# Minibinder design review: an Actinomycetota cupin domain-containing protein

Target sequence: MSDDNIWTDEWDEGEDWSGGGGNAKRLPYAERLGATVYELGPGNFVPYHFHHASEEMLVVLDGEMTMKTEDGERHVRHGEVVIFPVGPVGAHGFRIEGDGRCRYLMASSWQTPEVAEYPELGQITAQAPTGSQTGDRLWLIYDVPKQDDG

Starting binder, 83 residues: MLIAVAEVGNVRIEVYKEPNSLGFRFKISPDADKDDIIEALLEVLDALENGKSPKIYILGPDGKPREPTPEEEERFKRILRRR

Predicted structure:
């Protein structure tokens, strides 16, 4: 069972669609603000992507990882904060080097509908509200041709 | 450069060709009909792929995907076929 605590090891069950692995704990999301705690360990990664609607803020809580952005790759370590604007300027991906580990919070301005692009996968994902009583969302995964260099 | 646009009710979605992205912009009033949001989104995506369809799932509030029910699937397929 997960809890609303950034330091405990109570993670949500289940798998993510990306296959990057690691642990996640979704904190209670409000209408326009939400946050998830993540922990990545050896072999785990987050694919390089960016959002068209939601802004995100990374806060590294413990450890370190390699972050990829438009500027290339660099290490981020506990205490660092990074803002990811919408669009390609906010693109990011993460990976763990060797036997490392990183725990971080990702806060989001949380918007629907939302579209994310995964340039290295050649995919777009999209979400829309369905109007159901349970708050279900439409989730789309869409393959696109890779973009030409500009 | 604007390459696709959908306007459905109080929903406008624009897609731009950018050097390294597709550039989505959303102009949606707070009282927009959810079906119009879905229709507009599906219309612009369909315009990008010329005959391909997205993989369609439903996400619950817990973020876990499931297959659409037959009723949901028919609703979304009708929207996809409107073009």
């Amino acid at each position: 069972m997960s809890d609303d605590n950034i330091w405990t090891d109570e993670w949500d069950e289940g798998e993510d669609w990306s296959g990057g692995g690691g642990n996640a704990k979704r904190l209670p999301y409000a209408e326009r603000l939400g946050a998830t705690v993540y922990e990545l360990g050896p072999g785990n990664f987050v694919p390089y992507h960016f959002h068209h609607a939601s802004e995100e803020m990374l806060v590294v809580l413990d450890g370190e990882m390699t972050m990829k952005t438009e500027d290339g790759e660099r290490h981020v370590r506990h205490g660092e904060v990074v803002i990811f604007p919408v669009g390609p300027v906010g693109a990011h991906g993460f990976r763990i080097e060797g036997d490392g580990r990183c725990r971080y919070l990702m806060a989001s301005s949380w918007q629907t509908p939302e579209v994310a692009e995964y340039p290295e996968l050649g995919q777009i994902t999209a979400q829309a509200p369905t109007g159901s009583q349970t708050g279900d969302r439409l989730w789309l995964i869409y393959d696109v041709p890779k973009q030409d260099d500009g | 450069m604007l390459i696709a646009v959908a306007e459905v009710g109080n929903v406008r979605i624009e897609v731009y060709k950018e050097p390294n992205s597709l550039g989505f912009r959303f102009k949606i009033s707070p009282d927009a009909d959810k079906d119009d949001i879905i229709e507009a989104l599906l219309e612009v995506l369909d315009a990008l792929e010329n005959g391909k369809s997205p993989k369609i799932y439903i996400l619950g509030p817990d973020g876990k995907p499931r297959e659409p029910t037959p009723e949901e699937e028919e609703r979304f397929k009708r929207i996809l076929r409107r073009r």

The site lay mainly on the target's C-terminal strands. Binder strand 4 paired with one of them, with K55, Y57 and L59 making backbone hydrogen bonds to target I141, W139 and R137, respectively. Binder helix 1 covered a largely nonpolar surface that included target A126, L138, L140 and Y142, while binder strand 3 rested against target H52, P113 and V115.

Every structure and binding outcome described here was computed rather than measured. Each trial made one or more replacements in the reference, meaning the best binder up to that point, and was compared with it.

## Trial 1: K52I

Binder K52, in a loop, only grazed target Y142. With isoleucine there, predicted affinity was lower. The variant could not be placed reliably on the target, so contacts offered no explanation.

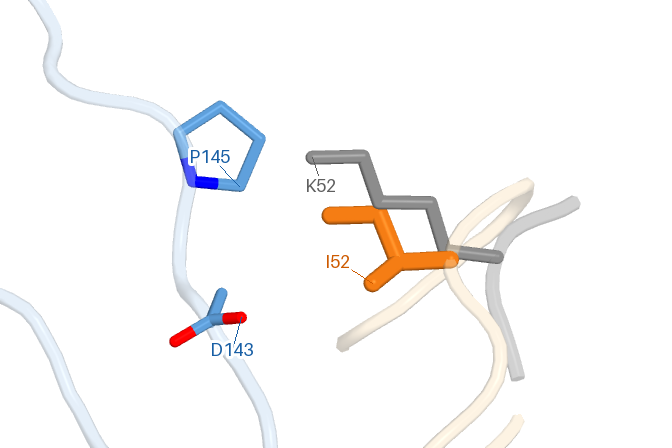
K52I near target D143 and P145, with the old side chain gray, the new one orange and target residues blue. The close-ups each come from a single predicted structure, whose polar contacts are dashed; some don't hold up in repeat predictions, and the text doesn't count them.

## Trial 2: Y57R

Binder Y57 paired with the backbone of target W139 and lay against both W139 and I141. Arginine came out behind in the prediction. It kept the pairing and the W139 contact but lost I141, suggesting that a flexible, charged side chain covered these nonpolar neighbours less well than a ring.

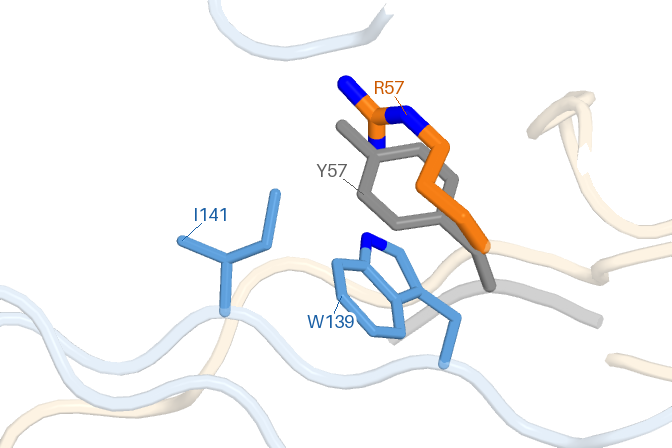
Y57R with target W139 and I141.

## Trial 3: K55H/Y57F

Binder K55 and Y57 formed the backbone bonds to target I141 and W139. Replacing both was predicted to destabilize the complex severely, and no dependable binding arrangement emerged. Phenylalanine removed only a hydroxyl and histidine most of a positive charge, but their effects could not be separated.

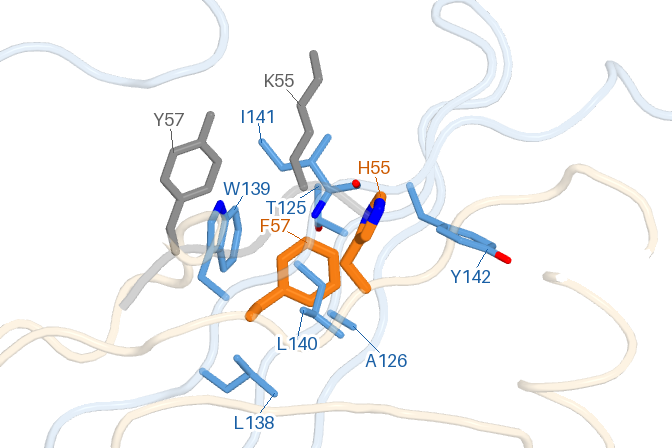
K55H/Y57F laid onto the reference's pose, with target T125, A126 and L138 through Y142.

## Trial 4: E49S

Binder E49, in the loop after helix 1, made marginal contact with target Y142. Serine came out ahead in the prediction, and this variant became the reference. S49 settled against Y142, perhaps because a small, neutral side chain could approach the ring without the cost of stripping water from a carboxylate.

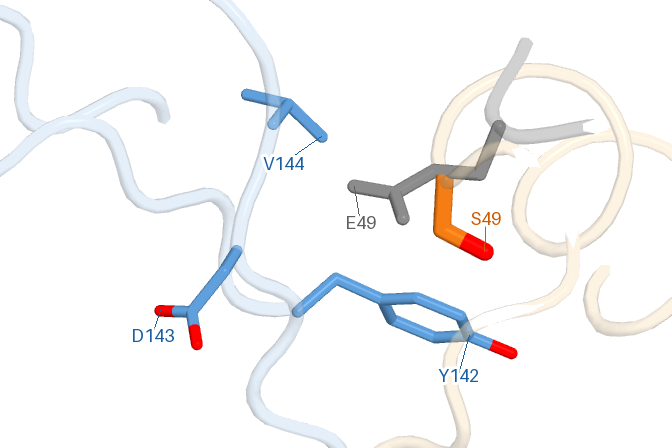
E49S with target Y142, D143 and V144.

## Trial 5: L41F/L48I

In binder helix 1, L41 rested on target A126 and L48 brushed target P145. Predicted affinity was lower for the pair. F41 reached target P113, V115, A126 and A128, I48 skimmed target I124, and binder I38 gained target P129 and T130. The broader contact brought no net benefit, possibly because the ring crowded the interface or the β-branched isoleucine suited the helix less well.

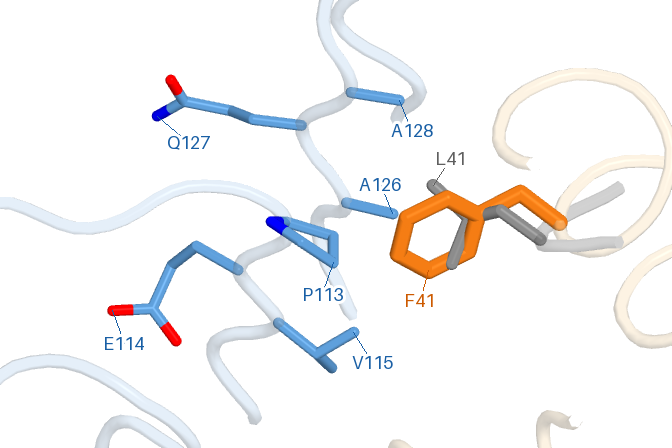
L41F with target P113 through V115 and A126 through A128.

## Trial 6: I37V/I58T

Binder I37 touched target P113 from helix 1, and I58 touched target D136 and L138 from strand 4. The variant fell far behind in the prediction, with its position on the target uncertain. Both replacements removed nonpolar bulk, and threonine added a hydroxyl, so either may have weakened hydrophobic packing.

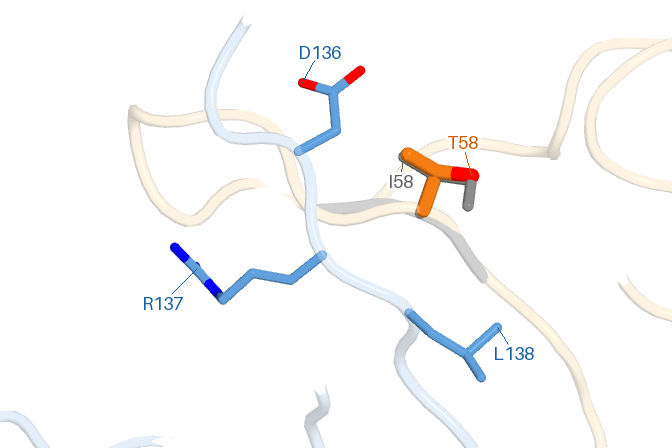
I58T with target D136, R137 and L138.

## Trial 7: I56F

Binder I56, in strand 4, sat against target L140. Phenylalanine was predicted to destabilize the complex. It reached target L138 as well as L140, but contacts shifted along binder strand 3: S21 lost target F50, F24 lost target H52, and the backbone hydrogen bond to target E117 passed from L22 to F24. The larger ring may have fitted only at the expense of packing elsewhere.

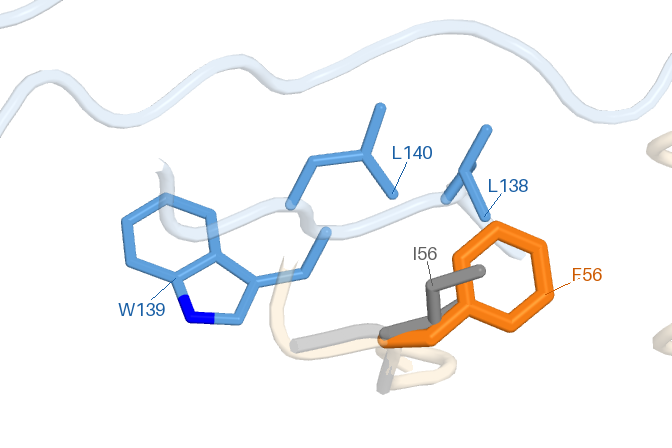
I56F with target L138, W139 and L140.

## Trial 8: S21G

Binder S21, at the start of strand 3, contacted target F50 and P88. Predicted affinity was higher with glycine, which joined E49S in the reference. G21 itself hardly met P88, but binder N20 now leaned on that proline and hydrogen-bonded to target E70, while binder D46 gained packing against target Y142. Glycine's small size and backbone freedom probably let the adjoining loop sit more favorably.

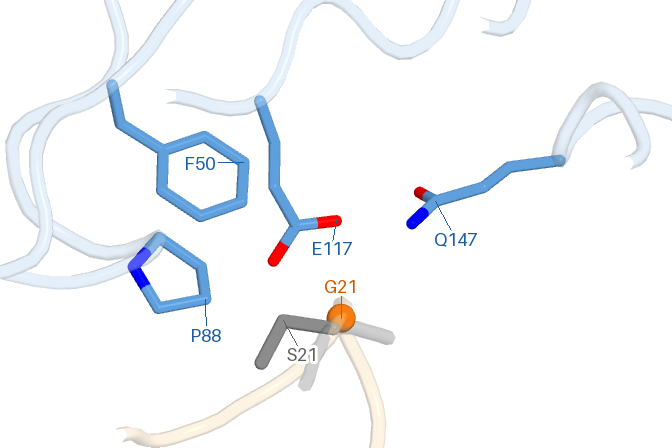
S21G with target F50, P88, E117 and Q147.

## Trial 9: L22N

Binder L22, in strand 3, lay against target E117 and hydrogen-bonded to it through the backbone. Asparagine lowered predicted affinity sharply. N22 held no consistent target contact, binder N20 lost target E70 and P88, and binder F24 traded target H52 for E117 and I124. The leucine may have helped position this whole stretch.

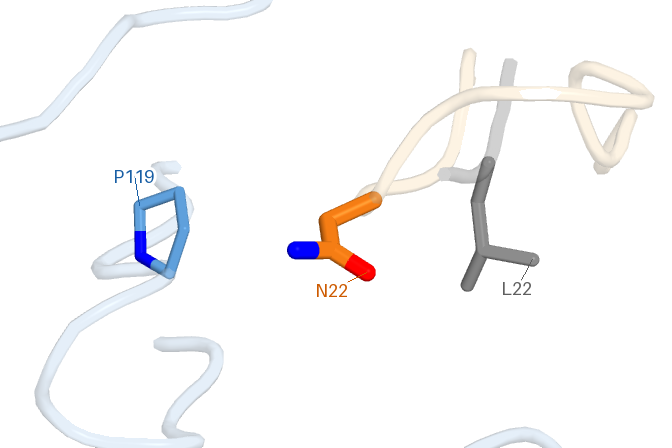
L22N near target P119, with the old binder laid onto the new pose.

## Trial 10: P54V/L59G

Binder P54, just before strand 4, touched target L140 and Y142. Binder L59 paired with target R137 and contacted Q127, R137 and W139. The double replacement came out far behind in the prediction and gave no trustworthy pose. Glycine removed a side chain and generally favors strands poorly, while valine released proline's backbone restraint, so either could have loosened the pairing strand.

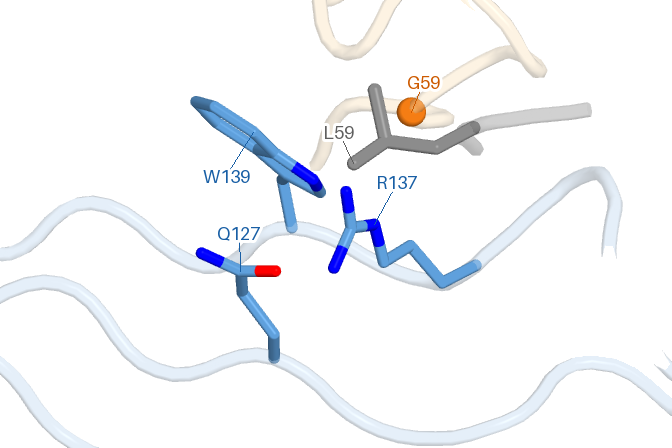
L59G with target Q127, R137 and W139.

## Trial 11: L41V/D46M

Binder L41 contacted target A126, and D46, further along helix 1, both touched and hydrogen-bonded to target Y142. Together the replacements were predicted to destabilize the complex. V41 met target P113 instead, and M46 found no lasting partner. Binder I37 and L45 gained packing, but the hydrogen bonds from binder N20 and L22 to target E70 and E117 disappeared. Lost polar bonds or valine's shorter reach could have been responsible.

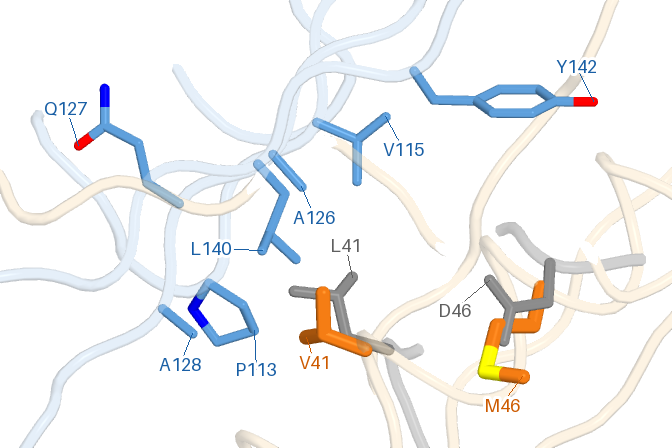
L41V/D46M with target P113, V115, A126 through A128, L140 and Y142.

## Trial 12: R75P

From helix 2, binder R75 donated a hydrogen bond to the backbone of target T130. Predicted affinity was much lower with proline, which made no persistent target contact. Besides removing that bond, proline lacks the amide hydrogen needed within a helix and probably distorted this one.

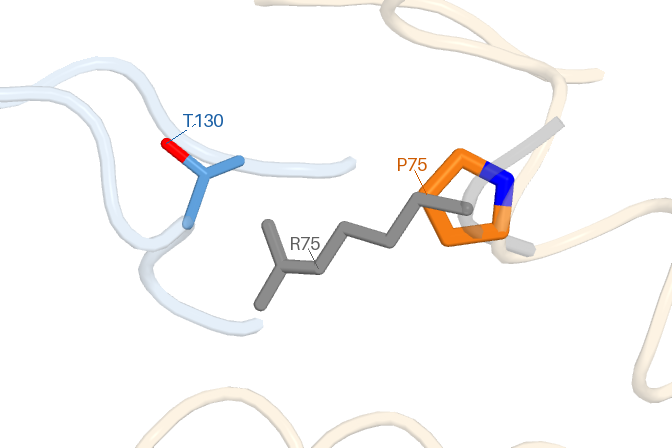
R75P with target T130.

## Trial 13: D46I

Binder D46, with its packing and hydrogen bond to target Y142, was this time replaced alone. Isoleucine was predicted to destabilize the complex greatly. Like methionine earlier, it failed to engage the target, and binder N20 again lost target E70 while L45 gained target L140. Both results were consistent with a preference for a hydrogen-bonding group beside Y142.

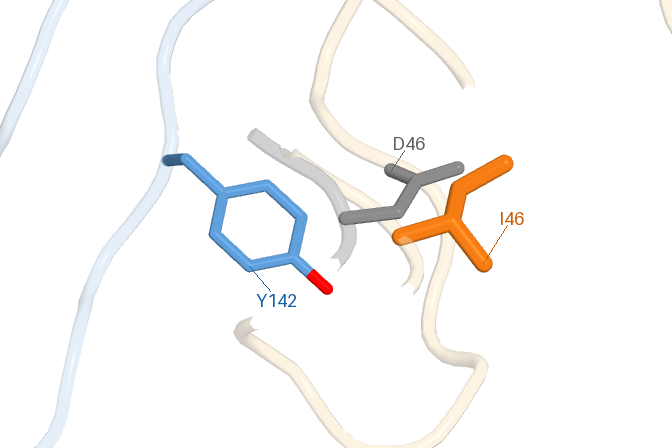
D46I with target Y142.

## Trial 14: K34Y/N50L

Binder K34, early in helix 1, touched target P129 and T130, while N50, in the following loop, touched target P145. The pair came out ahead in the prediction and was carried into the reference. Y34 covered target P129, T130 and G131, and L50 lay against target I124 and Y142. Binder I37 gained target P129, although L22 lost target E117 and F26 lost target V115. A ring against a proline and a leucine between hydrophobic side chains were both plausible gains, but neither was introduced alone.

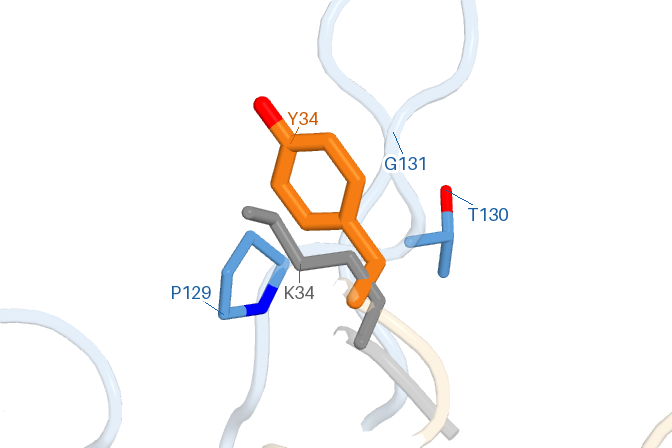
K34Y with target P129, T130 and G131.

## Trial 15: Y34R

Binder Y34 spanned target P129 through G131. Arginine gave a lower predicted affinity and retained only the G131 contact. This suggested that a flat ring suited that stretch better than a long, charged chain, though it left open how much N50L had contributed.

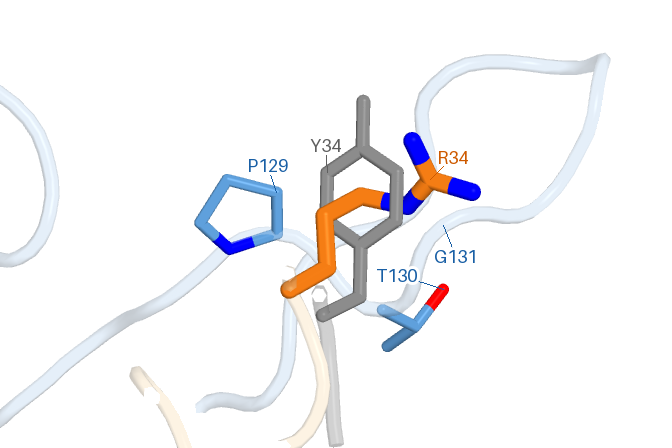
Y34R with target P129, T130 and G131.

## Trial 16: I37E/I38N

On helix 1, binder I37 contacted target P113 and P129, and I38 contacted target L138. The prediction put this variant far behind. E37 only skirted target T112, P113 and P129, while N38 hydrogen-bonded to the P129 backbone. The binder shifted, with F26 losing target A53 and L50 losing target I124 and Y142. The new bond apparently could not compensate for placing polar groups against a nonpolar surface.

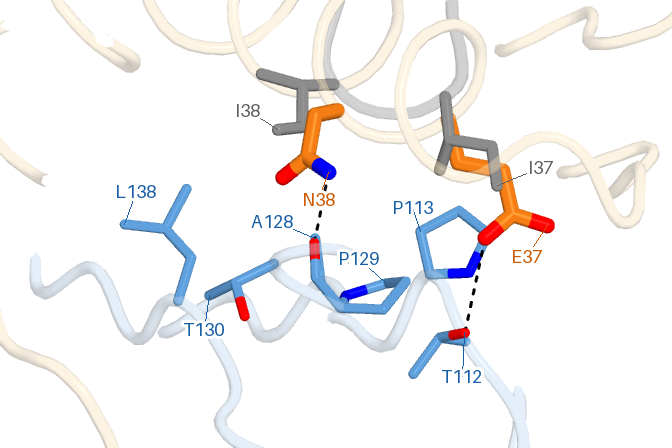
I37E/I38N with target T112, P113, A128 through T130 and L138.

## Trial 17: K64R

Binder K64, in strand 5, hydrogen-bonded to the backbone of target E13 and touched G14. Predicted affinity was essentially unchanged with arginine, and the reference kept lysine. R64 made only glancing contact with E13, so these peripheral interactions probably contributed little.

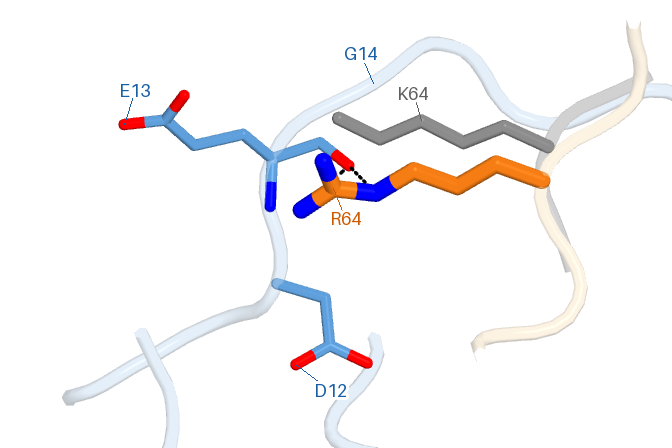
K64R with target D12, E13 and G14.

## Trial 18: K55I

Binder K55 paired with target I141 through the backbone. Isoleucine came out behind in the prediction. The pairing survived, binder L59 gained target Q127, and binder L50 exchanged target I124 for P145. Losing a positive charge near target D143 may have mattered, although no salt bridge had been seen there and the contacts gave no clear answer.

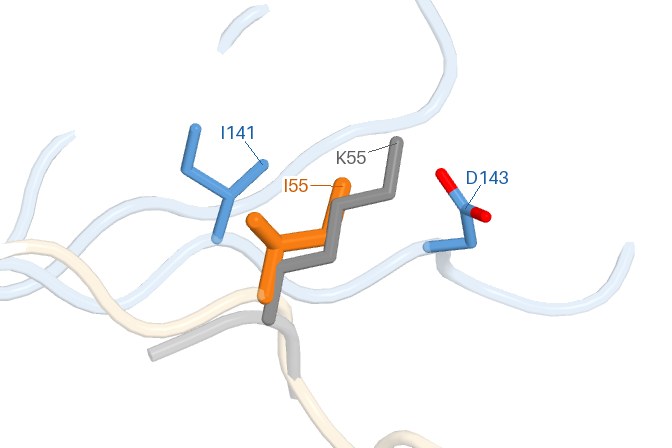
K55I with target I141 and D143.

## The resulting design

The best design overall carried S21G/K34Y/E49S/N50L. It came out far ahead of the starting binder in the prediction, with a confidently modelled interface.

Final sequence: MLIAVAEVGNVRIEVYKEPNGLGFRFKISPDADYDDIIEALLEVLDALSLGKSPKIYILGPDGKPREPTPEEEERFKRILRRR

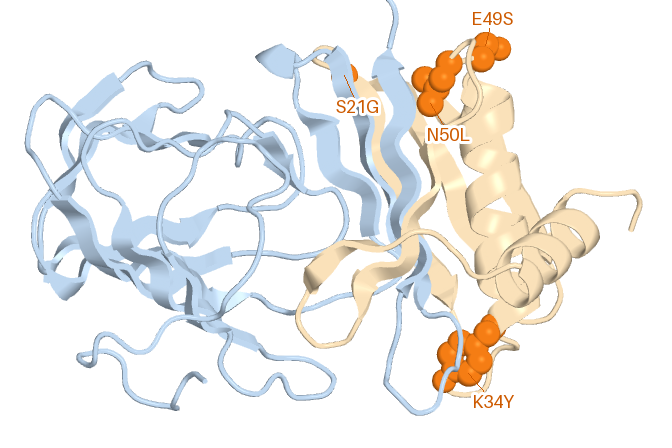
The whole final complex, with the target pale blue, the binder pale orange and side chains that differ from the start as orange spheres.

## What this target wants from a binder

The predictions favored a strand paired with target R137, W139 and I141, backed by hydrophobic packing. On the binder, that meant lysine at 55, tyrosine at 57 across target W139 and I141, and aliphatic side chains at 56, 58 and 59, with P54 leading into the strand. Aliphatic residues at binder 37, 38 and 41 covered target P113, L138 and A126. Binder F24 and F26 supplied rings against target H52, though neither was varied.

The predicted gains came around this core: glycine at binder 21, a small neutral residue at 49 beside target Y142, and, as a pair, an aromatic at 34 over target P129 through G131 with leucine at 50 against target I124 and Y142. The predictions also favored keeping binder R75 for its bond to target T130, along with L22 and D46. Those last two were costly to replace in earlier references, although neither was among the final design's main contacts.

Changes to avoid, on the same computed evidence, included proline within helix 2, extra bulk at binder 56, and arginine at 34 or 57. Paired replacements also argued, less directly, against polar residues at 37, 38 or 58, resizing 41, and glycine at 59. Touching more of the target did not by itself raise predicted affinity.